# Editing a minibinder against an Mth938-like protein

The target is an Mth938-like domain-containing protein from Betaproteobacteria, and the sequence used here may be a single domain of it.

Target sequence: MKLQLDRPDGLNTFTAYGEGYVSVNGIRHSCNLAVLPERLIPDWTQATFDTLRVEDFAWLASLDAEIILLGTGNRLRFPTPDLMRPLAQAQKGLEVMDLPAACRTYNVLIGEGRKVAAGLLLA

Starting binder, 65 residues long: SLEALARDLARKWYHEGVPREELRAVAKKHGVYVMFREEDGRAYATLYRNGEIIMEASVDINDPQ

Modelled complex:
């Protein structure tokens, strides 16, 4: 019988972050990145925070996760209510936070066995 | 009323620090979904039903009344 580890083997976790980058499982990424436990999706949007569209949130709402983290870069910014409609329709939890908080929160939720996805904006 | 609910949820979120997950569960009991934002010195709660905005209320971030 295989025992579960404190940090499940093979799952994506953030191992570092900084100005303009995050590292997942020791590999550095400098693009807008969507991170799920078993998937990495580079360039999930070409948007900056100010150019996000409802289609970006619809895409996030389509992910196989119960909780969506939106990392808004180097400072916390809140999308308008109209942009949030797809997440409200899907009844998924959305948490909006800056990049360092999104990385830390994602790792915590993965460690708790939660179905979480992080959509990160690096610019 | 939905307005009173939205205002209470915004107050609980911002001034009382209640986790969003708990507040979404409260909203679900009233048949709505809630999202939060801070803008221009106010904390907003927006209520949705069937993906449509049906109510929004806010509280001053400097006055928990």
């Amino acid at each position: 019988m295989k025992l579960q580890l404190d940090r499940p083997d093979g799952l994506n976790t953030f191992t570092a972050y900084g100005e303009g980058y995050v590292s997942v499982n020791g590999i550095r990424h400098s693009c807008n990145l969507a991170v799920l436990p078993e998937r990495l999706i580079p360039d999930w949007t070409q948007a900056t925070f100010d150019t996000l569209r409802v289609e970006d949130f619809a895409w996030l709402a389509s992910l196989d996760a119960e909780i969506i983290l939106l990392g808004t870069g180097n400072r916390l910014r809140f999308p308008t209510p109209d942009l949030m409609r797809p997440l409200a329709q899907a009844q998924k939890g959305l948490e909006v936070m800056d990049l360092p908080a999104a990385c830390r929160t994602y790792n915590v939720l993965i460690g708790e066995g939660r179905k979480v996805a992080a959509g990160l904006l690096l610019a | 009323s939905l307005e009173a609910l939205a205002r209470d949820l915004a107050r609980k979120w911002y001034h009382e620090g209640v986790p969003r997950e708990e507040l979404r569960a409260v909203a679900k009991k009233h048949g709505v979904y809630v999202m939060f934002r801070e803008e221009d010195g106010r904390a907003y709660a927006t209520l949705y039903r069937n993906g449509e905005i049906i109510m929004e209320a806010s509280v001053d971030i400097n006055d928990p009344q």

The site on the target runs from a loop carrying F78 and P79, along a helical stretch that includes P81, M84, R85 and A88, then through another loop to a strand with L94 and E95. R114 contributes from a separate loop.

All structures and outcomes here come from computational prediction, so real binding may differ. Each mutant is compared with the template, the best design up to that point, and edits always refer to the binder.

## 1. Y48W

With Y48W, predicted affinity is lower. Y48, on the binder's second strand, lies against the target's P81, R85 and A88 and hydrogen bonds to the P81 backbone. Tryptophan keeps R85 and A88 but loses P81, as do the binder's T46 and I53. Binder M35 now reaches target A88, but that apparently cannot make up for the loss.

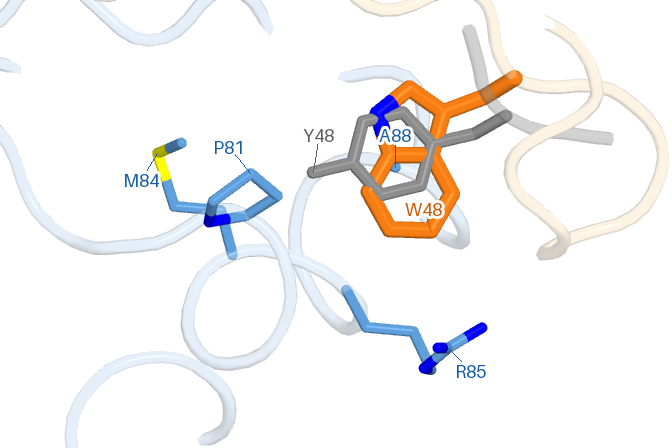
Y48W beside target P81, M84, R85 and A88, with the old side chain in gray, the new one in orange and target residues in blue. Dashes in these pictures mark polar contacts in a single prediction; only those that persist from model to model count as bonds in the text.

## 2. Y48L

The Y48L mutant is expected to be a much weaker binder. It cannot be placed reliably on the target, so its contacts are unknown. Leucine has neither tyrosine's ring nor its hydroxyl, and hydrophobicity alone seems insufficient here.

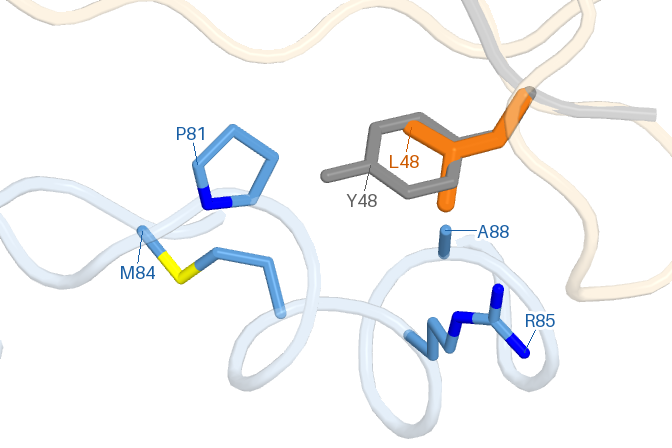
Y48L laid onto the template's pose, near target P81, M84, R85 and A88.

## 3. W13F

The modelled interface deteriorates with W13F. W13, in the binder's first helix, rests against target F78. The smaller ring might fill that space less well, but the mutant's position is too uncertain to tell.

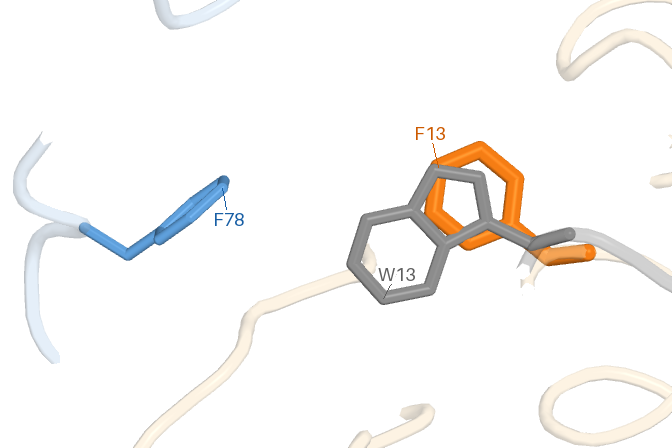
W13F with target F78.

## 4. E52L

E52L lowers predicted affinity. E52, on the binder's third strand, only grazes target R85, and the mutant has no dependable binding arrangement. Removing a negative charge near an arginine may cost more than such light contact suggests.

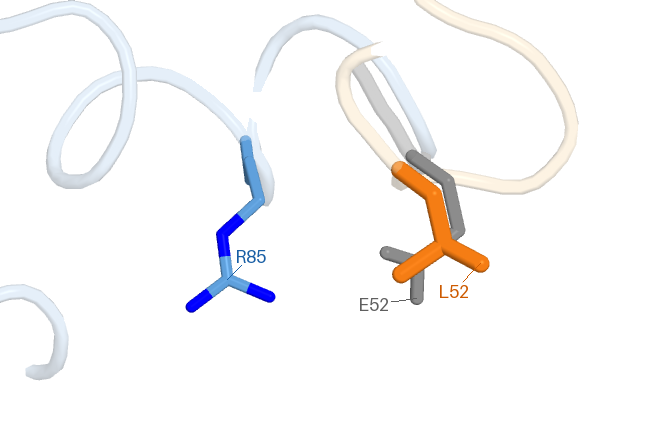
E52L with target R85.

## 5. R37I

Predicted affinity falls sharply with R37I. R37, on the binder's first strand, leans on target F78 and P81. Those nonpolar neighbours might seem to suit isoleucine, yet the prediction settles on no clear placement, leaving the cause open.

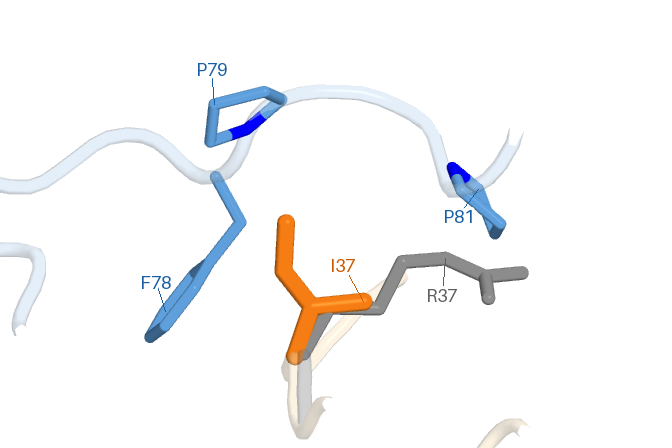
R37I laid onto the template's pose, near target F78, P79 and P81.

## 6. Y33F

The Y33F mutant is expected to be a stronger binder, and it becomes the template. Y33, on the first strand, sits against target A88, Q91 and K92 and hydrogen bonds to the K92 backbone. Phenylalanine keeps these neighbours and gives up the bond. Perhaps that bond does not repay the cost of taking the hydroxyl out of water.

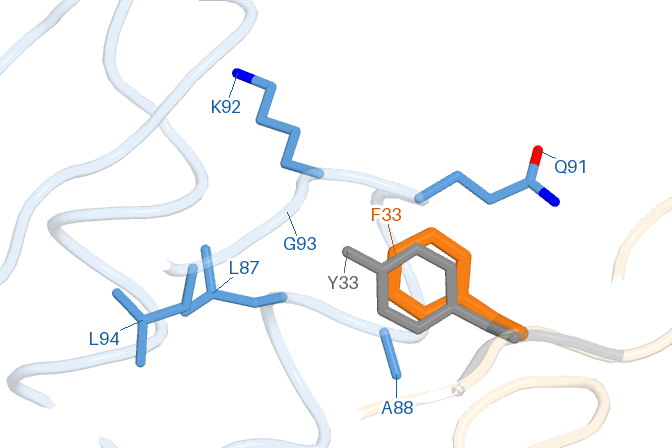
Y33F beside the target stretch from L87 to L94, including A88, Q91 and K92.

## 7. R20S

R20S improves the modelled interface and joins Y33F in the template. R20, in the binder's second helix, lies against target E95 and forms a salt bridge with it, whereas serine makes a hydrogen bond to the same glutamate. Binder R24 also pairs with E95, so a second long, flexible, positive side chain may be unnecessary.

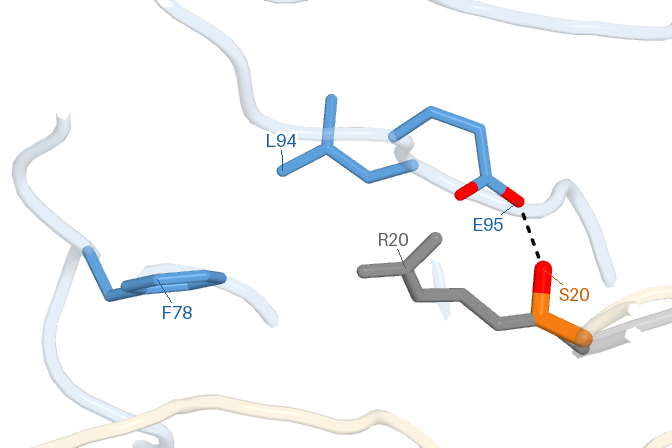
R20S with target F78, L94 and E95.

## 8. F36Y

Predicted affinity is essentially unchanged by F36Y, so the template stays. F36, on the first strand, just brushes target F78, and tyrosine adds only a faint contact with target M84. The position seems too peripheral for a hydroxyl to matter.

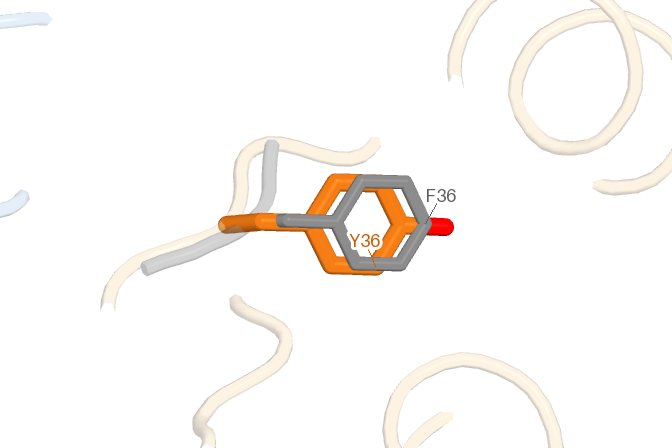
F36Y, with no target residue close enough to be drawn.

## 9. R37H

R37H leaves the modelled interface about as good as before and is not adopted. Histidine meets target F78 and P81, just as arginine does. Arginine's full length and firm positive charge therefore appear dispensable.

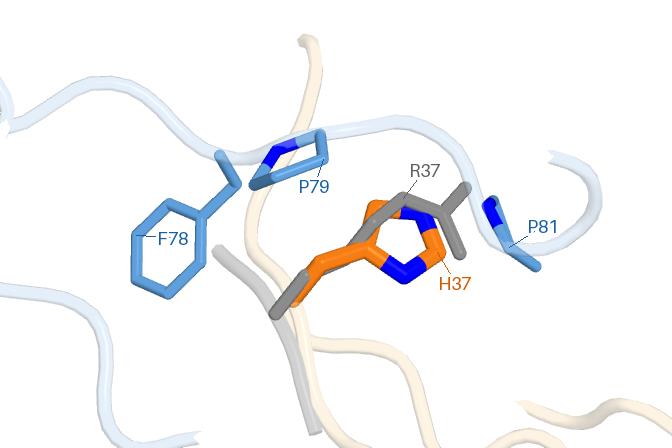
R37H with target F78, P79 and P81.

## 10. R37N

The R37N mutant is expected to bind about as well as the template, which keeps its arginine. Asparagine still touches target F78 but no longer reaches P81. Together with the histidine and isoleucine results, this suggests that polarity matters more here than reach.

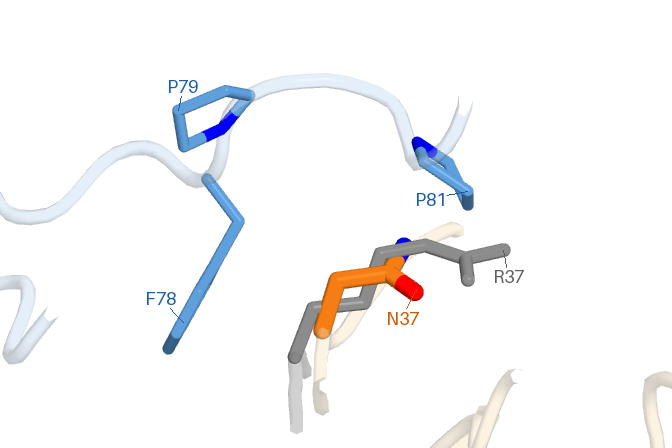
R37N with target F78, P79 and P81.

## 11. Y48N

The modelled interface deteriorates badly with Y48N, and where this mutant would sit is uncertain. Asparagine can donate hydrogen bonds, but is probably too short to replace tyrosine's bond to target P81 or cover R85 and A88. Given the tryptophan and leucine results, this spot seems to need ring and hydroxyl together.

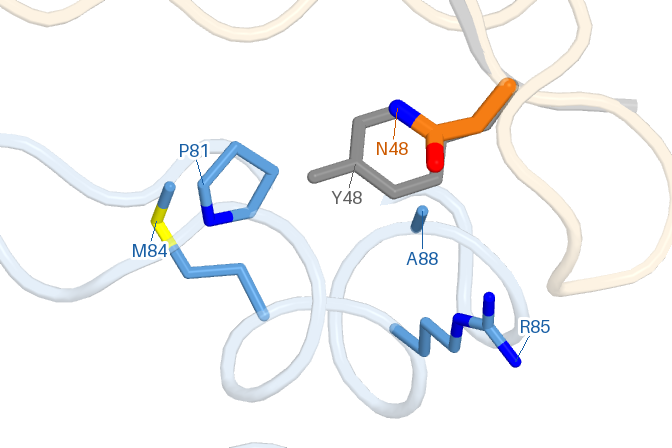
Y48N laid onto the template's pose, near target P81, M84, R85 and A88.

## 12. M35W

Predicted affinity rises with M35W, which is carried forward alongside Y33F and R20S. M35, on the first strand, touches target M84 and L94. Tryptophan spreads across F78, P79, P81 and M84 and hydrogen bonds to the L94 backbone. Binder Y48 also gains contact with target M84, while binder W13 loses target F78. The indole likely suits this patch because it combines a broad nonpolar face with an NH donor.

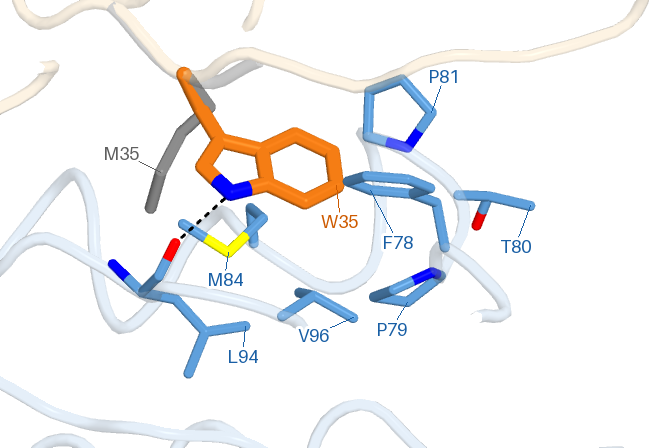
M35W among target F78, P79, T80, P81, M84, L94 and V96.

## 13. W35L

W35L gives what is expected to be a weaker binder. Of tryptophan's partners on the target, leucine retains only M84, and it cannot make the hydrogen bond to L94. Binder Y48 loses target M84 too. Binder W13 returns to target F78, apparently without compensating.

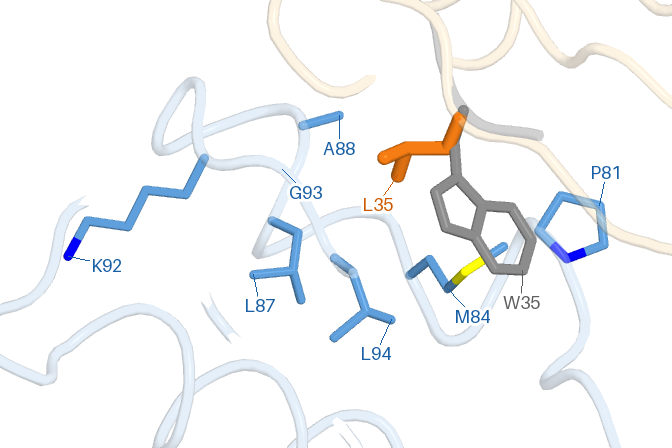
W35L near target P81, M84, L87, A88 and L94.

## 14. W35V

Predicted affinity also drops with W35V. Like leucine, valine touches just target M84, with binder W13 regaining F78 and binder Y48 losing M84. In addition, binder I53 parts from target D82. This small side chain probably leaves much of the patch uncovered.

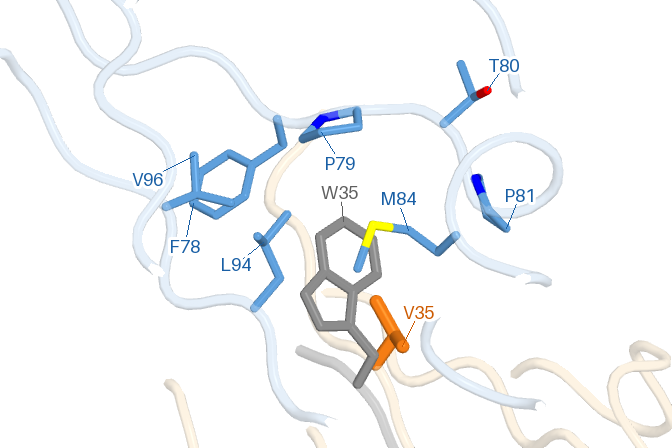
W35V among target F78, P79, T80, P81, M84, L94 and V96.

## 15. E52D

E52D makes no appreciable difference to predicted affinity, and glutamate stays. In the current template, binder E52 forms a salt bridge with target R85, which aspartate preserves. Set beside E52L, this suggests that charge counts for more than length.

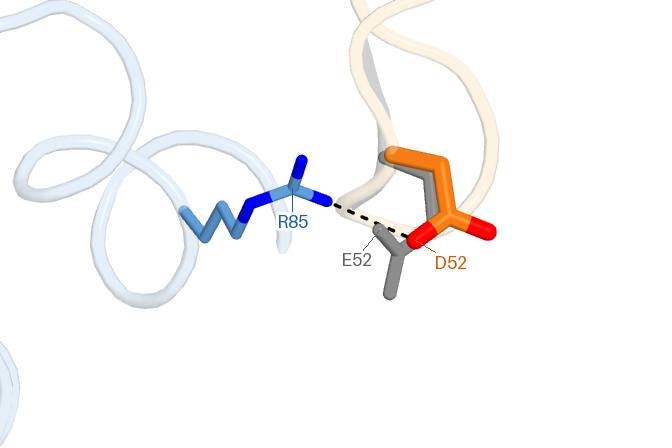
E52D with target R85.

## 16. R37L

The R37L mutant is expected to be a far weaker binder. It is modelled in a different pose, with leucine against target T15 and R104 instead of F78 and P81. Both aliphatic replacements at this position fare poorly while both polar ones are tolerated, although the contacts do not reveal why.

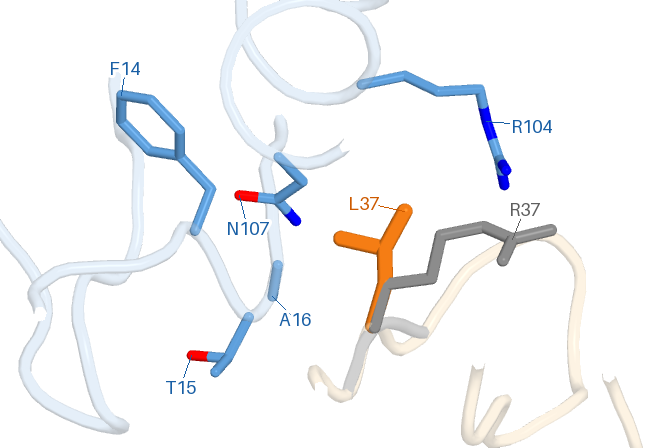
R37L with the old binder laid onto the new pose, near target F14, T15, A16, R104 and N107.

## 17. W35I

With W35I, the modelled interface deteriorates severely. Isoleucine keeps target M84 but gives up F78, P79, P81 and the bond to L94, and binder Y48 again loses target M84. Unlike with leucine or valine, binder W13 does not recover target F78. That may contribute to the larger drop, though it need not be the whole explanation.

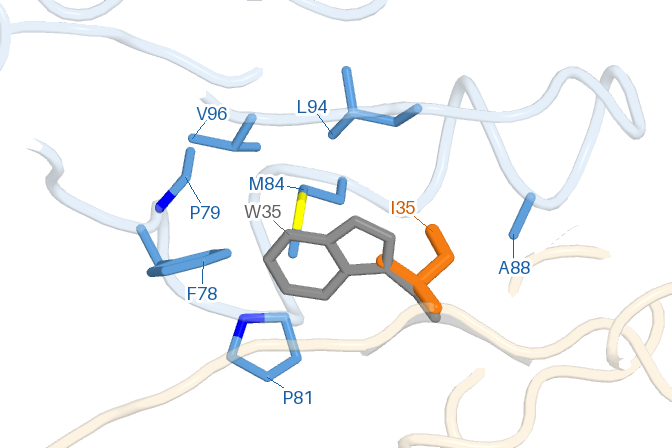
W35I among target F78, P79, P81, M84, A88, L94 and V96.

## The final design

The best design carries R20S+Y33F+M35W. Its interface is predicted with confidence, and it is expected to be a much stronger binder than the starting design.

Final sequence: SLEALARDLARKWYHEGVPSEELRAVAKKHGVFVWFREEDGRAYATLYRNGEIIMEASVDINDPQ

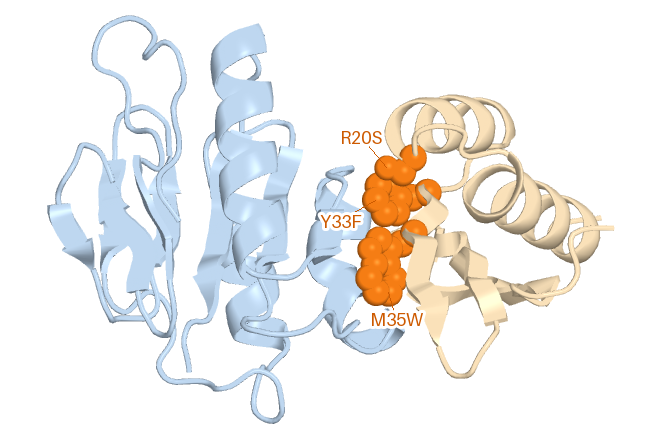
The final complex, with the target in pale blue, the binder in pale orange and the side chains changed from the start as orange spheres.

## What this target wants

The predictions favor aromatic side chains on the binder's strands, each matched to its surroundings. Tryptophan at 35 covers the target's F78, P79, P81 and M84 and bonds to the L94 backbone. Tyrosine at 48 lies along the target's helix and bonds to the P81 backbone. At 33, beside target A88, Q91 and K92, phenylalanine is preferred to tyrosine.

Around these rings, the predictions favor polar residues: serine at binder position 20 facing target E95, either acid at 52 facing target R85, and arginine, histidine or asparagine at 37 beside target F78. The binder's E21 and R24 form salt bridges with target R114 and E95, and its E38, T46, G51 and I53 add further contacts, but none of these was varied.

The edits to avoid, by these predictions, are smaller aliphatic side chains at 35, leucine or isoleucine at 37, leucine at 52, and tryptophan, leucine or asparagine at 48. Phenylalanine at 13 is also disfavored, though it was tried only before W35 displaced W13 from its contact with target F78.